Engineer: The starting design is an antibody Fv, a heavy-chain and a light-chain variable domain, aimed at a HigB family toxin from Bacteroidota, the toxin half of a toxin-antitoxin pair. The sequences are:

Target: MNNIVSLKTLKEHWQRSGRDDSEEQLKAWYHEAKKATWQNPNEVETQYKNASIVGDNRIVFNICGNKYRLVVKVNYKAQWIFIRFVGTHKEYDKIDVTTI
Starting design: VH: DVQLQESGPSLVKPSQTLSLTCSVTGDSISSDQWSWIRKFPGNRLEYMGYVTRGGNTNYNPSLKSRISITRDTSKNQYYLDLNSVTTEDTATYYCANTVRYYWGQGTLVTVSA VL: DIVLTQSPATLSVTPGNSVSLSCRASQSIQFNLHWYQQKSHESPRLLIKAASSRMSGIPSRFSGSGSGTDFTLSINSVETEDFGMYFCQQIQNRFRTFGGGTKLEIK

Backbone model:
Amino acid sequence: MNNIVSLKTLKEHWQRSGRDDSEEQLKAWYHEAKKATWQNPNEVETQYKNASIVGDNRIVFNICGNKYRLVVKVNYKAQWIFIRFVGTHKEYDKIDVTTI
Amino acid sequence: DVQLQESGPSLVKPSQTLSLTCSVTGDSISSDQWSWIRKFPGNRLEYMGYVTRGGNTNYNPSLKSRISITRDTSKNQYYLDLNSVTTEDTATYYCANTVRYYWGQGTLVTVSA
Amino acid sequence: DIVLTQSPATLSVTPGNSVSLSCRASQSIQFNLHWYQQKSHESPRLLIKAASSRMSGIPSRFSGSGSGTDFTLSINSVETEDFGMYFCQQIQNRFRTFGGGTKLEIK
């Protein structure tokens, strides 16, 4: 099982005006990711075929199709997942995914 | 399908600025990183750097004082400027999106007096 | 900086035989390694992402393995179209360094 840091970050996103449509899929992602035993990025991609492997153990997930992006950094050895970003694709355009 | 095409001069004199354009067709430029990579004579590849759609850049430290990568999202283009070139900058230059794995065909630039 | 060392520099093989190409990183890069093929006068083609994930359309005779500092690209039963350059690339940090390459040539 993974430790995820943190559900609060996801809650803050879906509690923003106009973002409540992301709640169900972010909760589903959270519970699936928490149960997962991913040993490497390829296992992530097997479970989430549209996920992007972007380096430095970062994975980008699509939430609600193309509407939202979720960026995490995974420590596969320790089974920790650090949420680095969640937002709209317009907000995602403003970050550098490899350093955030 | 996304296609990338490099354009610019094939011959540049030492001390001048090498300027290249990458034109992207197909899907629009997204938030992905848009890169320049070069291949030297002798088959060594060098990752030069990238620009994001939002304008964030990252440059190879060996080039940092000489390189600029910019974009024009309205034209679906991004650009390489490499200042103060020497004959050691002779290479085939590729534009690429290395997150989605699209590469241009490459353009040979020779730096010669 | 992360340095990738590929060995051997040149590998001569008779078609039908199998080969292994090595890429060693100067520090752990976990699974953050890509393998590219480049044939003469072509752009690089991504074969394997994240150490072991074969790209769609790449023949099953190509496989990647390893993690940490030691990585291998294996080609079972080399075919004539496989000759060319092979590069590893680290994606651990934003500098995305390439290895020096291995030339695969006909024996």
């Amino acid at each position: 099982m993974n430790n995820i840091v943190s559900l609060k970050t996801l809650k803050e996103h879906w509690q923003r005006s106009g973002r409540d449509d992301s709640e169900e899929q972010l909760k589903a992602w959270y519970h699936e990711a928490k149960k997962a035993t991913w040993q490497n990025p390829n296992e992530v991609e097997t479970q989430y075929k549209n996920a992007s492997i972007v380096g430095d153990n970062r994975i980008v997930f699509n939430i609600c199709g193309n509407k939202y992006r979720l960026v995490v950094k995974v420590n596969y050895k320790a089974q920790w997942i650090f949420i680095r970003f969640v937002g709209t694709h317009k907000e995602y355009d403003k970050i550098d995914v490899t350093t955030i | 399908d996304v296609q990338l095409q490099e354009s610019g001069p094939s011959l540049v004199k030492p001390s001048q600025t090498l300027s290249l354009t990458c034109s992207v067709t197909g899907d629009s430029i997204s938030s992905d990183q848009w890169s320049w990579i070069r291949k030297f004579p002798g088959n060594r590849l060098e990752y030069m750097g990238y620009v994001t759609r939002g304008g964030n850049t990252n440059y190879n430290p060996s080039l940092k004082s000489r390189i600029s990568i910019t974009r024009d999202t309205s034209k679906n283009q991004y650009y390489l400027d490499l200042n103060s070139v020497t004959t050691e900058d002779t290479a085939t230059y590729y534009c690429a999106n290395t997150v989605r794995y699209y590469w241009g065909q490459g353009t040979l630039v020779t730096v010669s007096a | 900086d992360i340095v990738l060392t590929q060995s051997p520099a040149t590998l001569s093989v008779t078609p039908g035989n199998s080969v292994s190409l090595s890429c060693r990183a100067s520090q752990s890069i976990q699974f953050n390694l890509h393998w590219y093929q480049q044939k003469s006068h072509e752009s690089p083609r991504l074969l394997i992402k994240a150490a072991s994930s074969r790209m769609s359309g790449i023949p099953s005779r190509f496989s990647g393995s390893g993690s940490g500092t030691d990585f291998t690209l294996s080609i079972n039963s080399v075919e004539t179209e496989d000759f060319g350059m092979y590069f590893c690339q680290q994606i651990q940090n934003r500098f995305r360094t390439f290895g020096g390459g291995t030339k695969l040539e006909i024996k």

How does it sit on the target?

Analyst: No placement can be trusted yet, so I can't say which residues touch the toxin. Everything here about structure and binding is computed, not measured. Residues are numbered sequentially along each chain, not by an antibody scheme.

Engineer: The first mutation is light-chain Q30Y, in CDR-L1. It swaps a flexible amide for a large aromatic ring. What does Q30 touch, and does the ring help?

Analyst: Q30 has no reliable contacts to report. The mutant ranks lower than the starting design, which stays the best design so far. Y30 has no trustworthy placement either, so the contacts can't explain the drop.

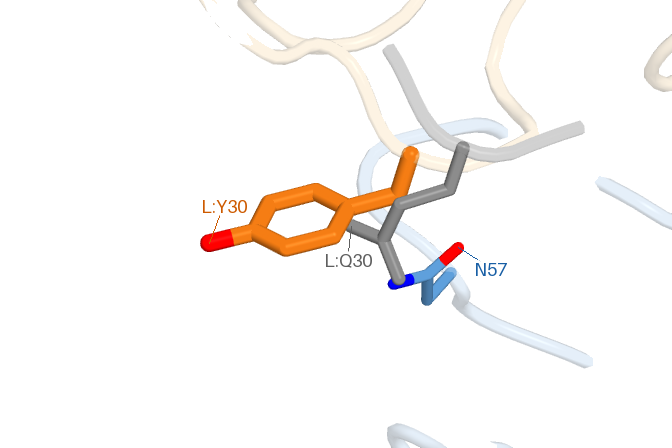
Close-up of light-chain Q30Y, with the old side chain in gray, the new one in orange and target residue N57 in blue. Each close-up shows one of several predicted models, with close polar atoms joined by dashes; some don't hold up in repeat predictions, and the text doesn't count them.

Engineer: Still on the starting design, light-chain I91R puts a long, positively charged side chain in CDR-L3 where there is a greasy one. What happens?

Analyst: I91 has no dependable contacts in this model. The mutation is predicted to impair binding, so it is dropped. The new pose is just as uncertain. One possible reason is that this spot prefers a nonpolar side chain to a charged one.

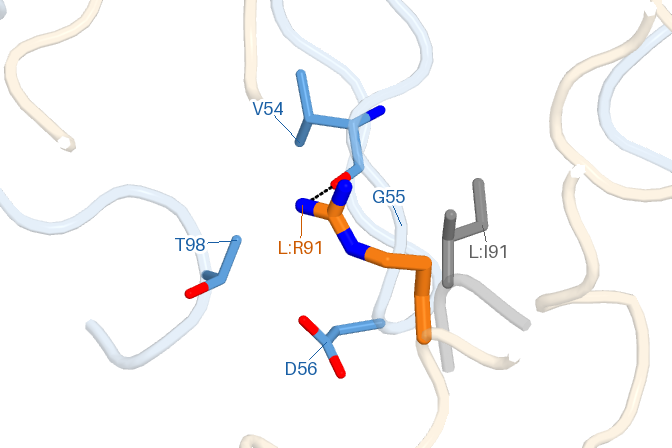
Close-up of light-chain I91R, with target residues V54, G55, D56 and T98.

Engineer: Next is heavy-chain S31E in CDR-H1, a small polar residue exchanged for an acid. Does the negative charge find a partner?

Analyst: Nothing certain can be said of S31's surroundings. Predicted affinity is lower with E31, and the starting design stands. No partner can be identified, because this pose is unreliable too.

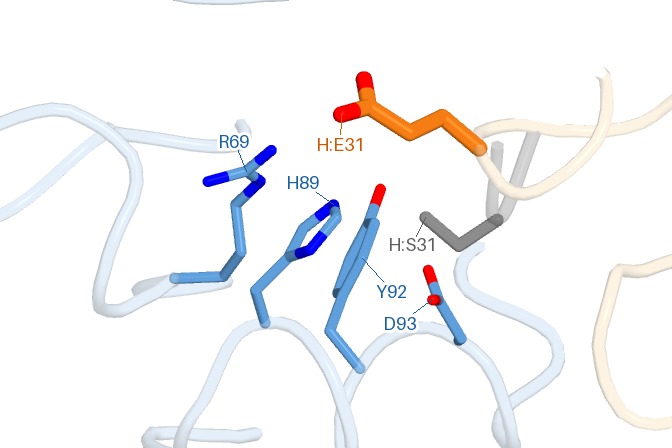
Close-up of heavy-chain S31E, with target residues R69, H89, Y92 and D93.

Engineer: Light-chain F31K replaces an aromatic ring in CDR-L1 with a charged, flexible chain. Better or worse?

Analyst: F31 also lacks a contact we can rely on. The mutant ranks lower and is not kept. Without a firm pose the cause stays open, though losing a nonpolar ring is a plausible one.

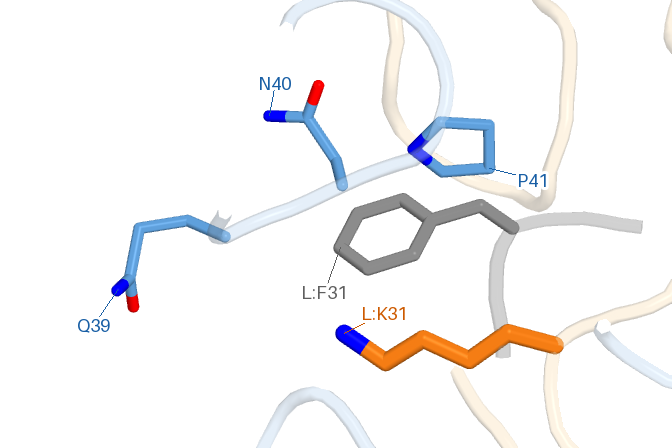
Close-up of light-chain F31K, with target residues Q39, N40 and P41.

Engineer: Heavy-chain I29K, in CDR-H1, also trades a greasy residue for lysine. What does I29 do, and how does K29 compare?

Analyst: I29 has no contact we can trust. Here the mutation is predicted to improve binding, and it becomes the best design so far. K29 comes only lightly near the target's N66 and D93. Its positive charge may suit the acidic D93, but such loose contact makes that a tentative reading.

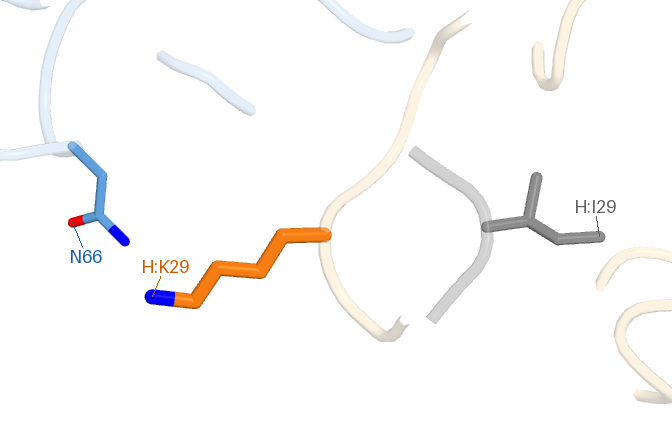
Close-up of heavy-chain I29K, with the old binder laid onto the new pose and target residue N66 drawn.

Engineer: Building on I29K, light-chain S53G removes a whole side chain from CDR-L2. What is S53 doing?

Analyst: It hydrogen-bonds to N42 and E45 on a target helix, and rests against N42. Even so, predicted affinity increases by a large margin, and S53G is carried forward. G53 itself only grazes N42, but its neighbors close in: the backbones of light-chain K49 and A50 hydrogen-bond to N42, as does S52. Contacts from light-chain F31 to Y76 and from K49 to I53 are lost. Glycine's small size may let the loop settle closer.

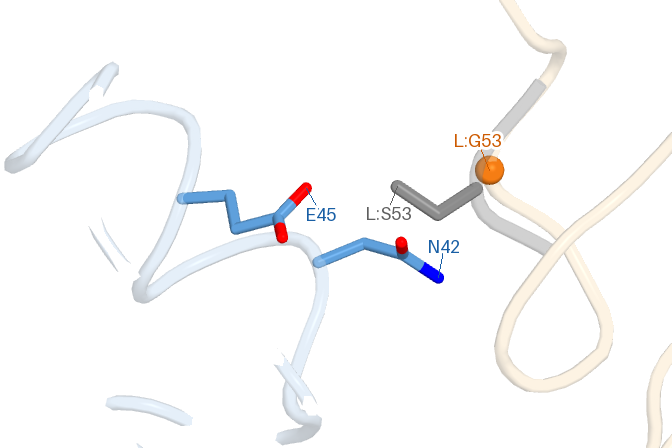
Close-up of light-chain S53G, with target residues N42 and E45.

Engineer: Now heavy-chain Y50N in CDR-H2, on top of I29K and S53G. What does the tyrosine contribute?

Analyst: Y50 hydrogen-bonds to D96 and T98, in a target loop, and lies against D96. The mutation is predicted to impair binding, so Y50 stays. N50 makes no lasting contact, and heavy-chain N56 loses its packing on D96. Heavy-chain N58 gains a hydrogen bond to D96, apparently not enough to compensate. Asparagine is polar but probably too short to do the tyrosine's work.

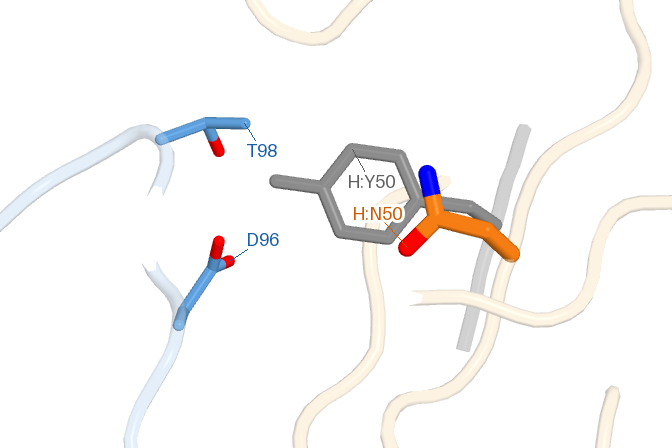
Close-up of heavy-chain Y50N, with target residues D96 and T98.

Engineer: Light-chain F31 comes up again, this time as F31Y, which keeps the ring and adds a hydroxyl. What is at stake?

Analyst: F31 now packs against Q39, N40 and P41. The change leaves the ranking about level, so it is not adopted. Y31 still covers N40 and P41, and light-chain K49 regains its packing on I53. The preserved aromatic ring probably explains why so little changes.

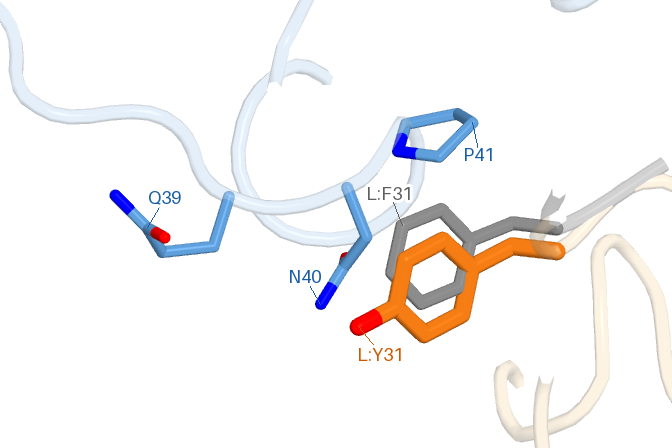
Close-up of light-chain F31Y, with target residues Q39, N40 and P41.

Engineer: Light-chain position 30 returns too, as Q30D: shorter than glutamine, and negatively charged. What does Q30 hold on to now?

Analyst: It hydrogen-bonds to N57 in a target loop. Predicted affinity is higher with D30, which joins the best design so far. The bond to N57 remains, and light-chain R94 now packs on T98. Since both residues make the same bond, the contacts at position 30 don't account for the gain.

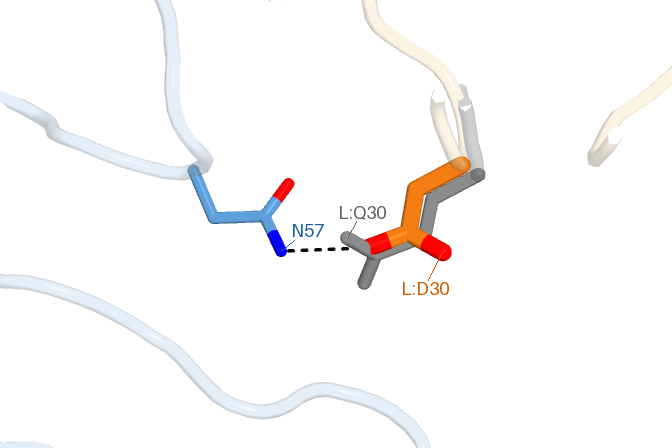
Close-up of light-chain Q30D, with target residue N57.

Engineer: Heavy-chain Y50F is a clean test: the ring stays and only the hydroxyl goes. Does the ring suffice?

Analyst: Y50 still bonds to D96 and T98 and packs on D96. Without the hydroxyl, the mutant ranks far lower and is rejected. F50 packs on T98 but makes neither hydrogen bond. Heavy-chain Q33 also loses its bonds to D96 and T98, and G54 its backbone pairing with D93. New contacts from heavy-chain N58 to T98 and light-chain F31 to Y76 don't rescue it. A nonpolar ring beside an acid is likely a poor match.

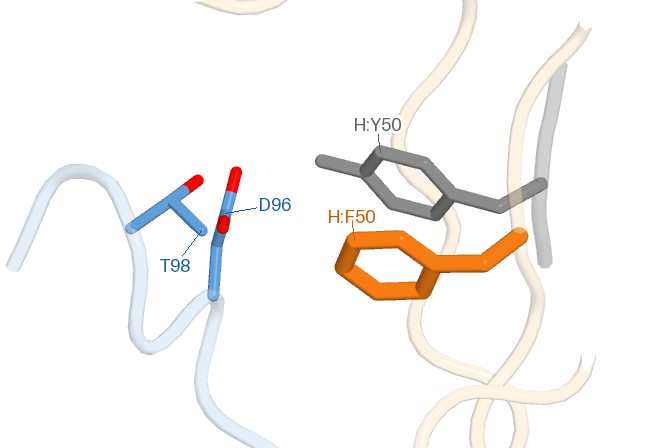
Close-up of heavy-chain Y50F, with target residues D96 and T98.

Engineer: Heavy-chain R100K in CDR-H3 keeps the positive charge but changes its shape. What is R100 near?

Analyst: It sits close to the target's R69, an unfavorable pairing of like charges. Binding is predicted to be essentially unchanged, so R100 remains. K100 has no steady contact. The crowding eases, but nothing attractive replaces it, which may be why little is gained.

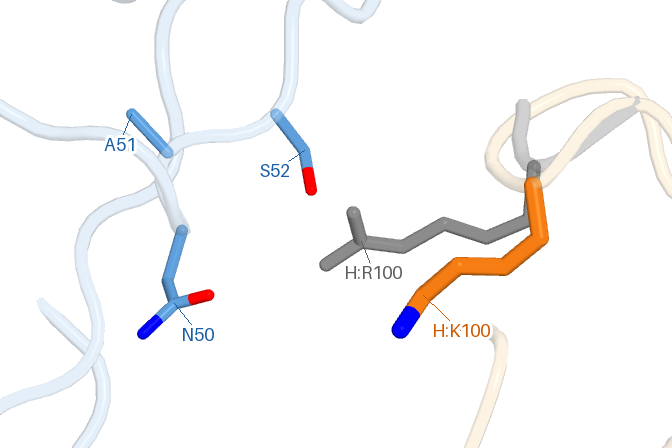
Close-up of heavy-chain R100K, with target residues N50, A51 and S52.

Engineer: One more at heavy-chain position 50: Y50H, a smaller ring that can still hydrogen-bond. Is that a fair substitute for bonds to both D96 and T98?

Analyst: Not by these predictions: the mutant ranks lower, and Y50 is retained. H50 keeps a bond to D96 but not to T98. Heavy-chain Q33 loses its bonds to both, and N56 its packing on D96, while R53 gains packing on D93. Histidine seems to replace only part of what tyrosine offers.

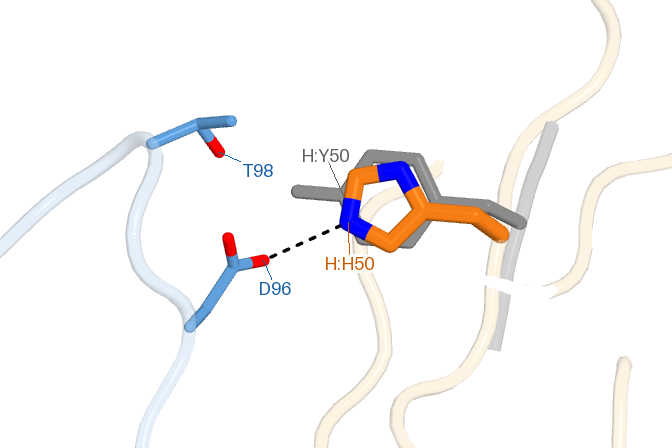
Close-up of heavy-chain Y50H, with target residues D96 and T98.

Engineer: Heavy-chain S30D places an acid in CDR-H1. Does S30 have a job to lose?

Analyst: No, it has no lasting target contact. Predicted affinity is about the same, and the mutation is not kept. Yet D30 forms a salt bridge with R69, and the backbone of heavy-chain K29 hydrogen-bonds to H89, while light-chain R94 loses its packing on T98. The salt bridge may be offset by the cost of stripping water from both charges.

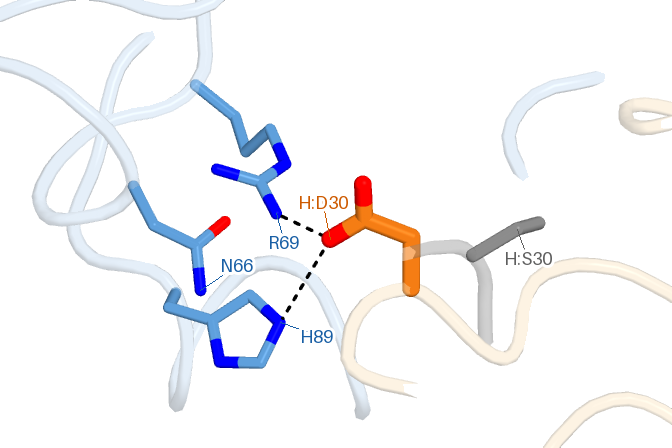
Close-up of heavy-chain S30D, with target residues N66, R69 and H89.

Engineer: Heavy-chain D32P, also in CDR-H1, swaps an acid for a rigid, nonpolar residue. What changes?

Analyst: D32 has no steady contact to give up. The ranking barely moves, so the mutation is left out. P32 packs on Y92 and V97, and the K29 backbone again bonds to H89, but R94 again leaves T98. The contacts don't show why the added packing brings no benefit.

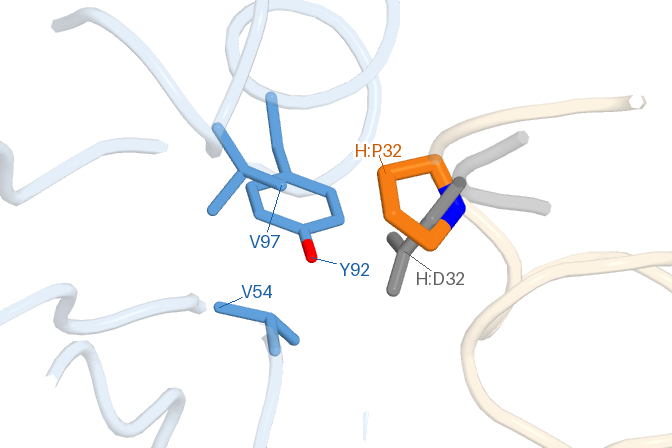
Close-up of heavy-chain D32P, with target residues V54, Y92 and V97.

Engineer: And heavy-chain D32V, nonpolar but without proline's rigidity?

Analyst: From the same idle D32, this mutant is also predicted to bind about equally well, and D32 stays. V32 finds no steady contact, and R94 loses T98 once more. That loss comes without a clear penalty, so the R94 packing is probably a minor contributor.

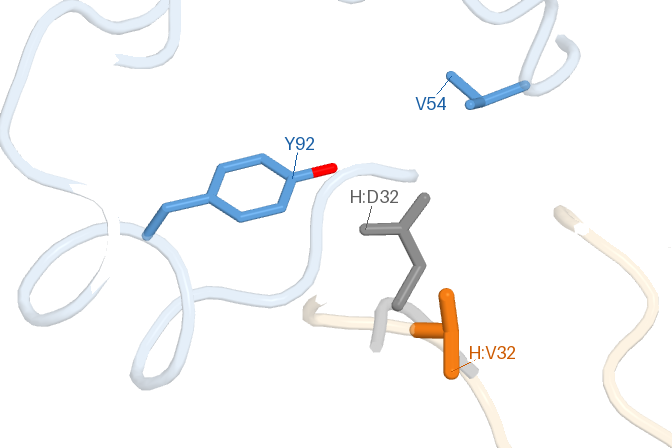
Close-up of heavy-chain D32V, with target residues V54 and Y92.

Engineer: Which design is the best overall?

Analyst: The one carrying heavy-chain I29K with light-chain S53G and Q30D. It ranks far higher than the starting design, and its modelled interface earns moderate confidence.

Final design: VH: DVQLQESGPSLVKPSQTLSLTCSVTGDSKSSDQWSWIRKFPGNRLEYMGYVTRGGNTNYNPSLKSRISITRDTSKNQYYLDLNSVTTEDTATYYCANTVRYYWGQGTLVTVSA VL: DIVLTQSPATLSVTPGNSVSLSCRASQSIDFNLHWYQQKSHESPRLLIKAASGRMSGIPSRFSGSGSGTDFTLSINSVETEDFGMYFCQQIQNRFRTFGGGTKLEIK

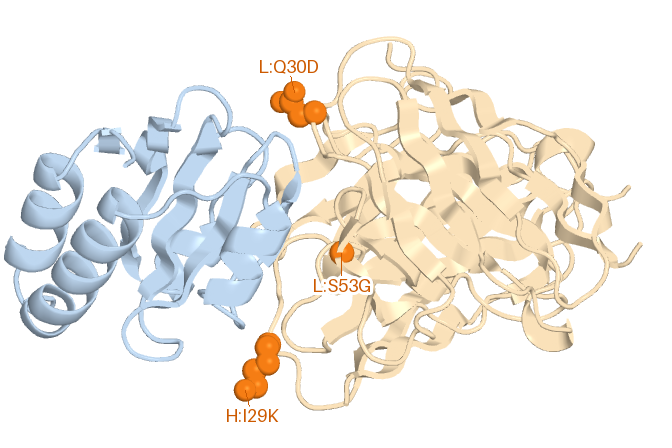
The whole final complex, with the target in pale blue, the binder in pale orange and the side chains that differ from the start as orange spheres.

Engineer: So what does this target want from a binder?

Analyst: The predictions favor three things. First, a close-fitting light chain around P41, N42 and E45. Glycine at light-chain 53 is favored, with K49 forming a salt bridge to E45, and the K49 and A50 backbones and S52 holding N42. Position 31 needs an aromatic ring over N40 and P41: phenylalanine and tyrosine rank alike, and lysine ranks lower, though in a model without a firm pose.

Second, hydrogen-bonding groups for the loop with D96 and T98. Heavy-chain Y50 is the clearest case, since asparagine, phenylalanine and histidine all rank lower. Q33 bonds to both residues, and light-chain R94 forms a salt bridge with D96.

Third, a polar residue at light-chain 30, near N57. Aspartate is favored over glutamine, and tyrosine did poorly in the starting design. Nearby, I91 packs on G55, and arginine there is disfavored.

As for what to avoid, an acid at heavy-chain 31 looks risky, because S31 bonds to the acidic D93. Lysine at heavy-chain 29 is favored, but its contacts are too loose to say why. Heavy-chain 30, 32 and 100 tolerate the changes tried, so they offer little leverage so far. A new contact alone, even a salt bridge, doesn't guarantee a better prediction.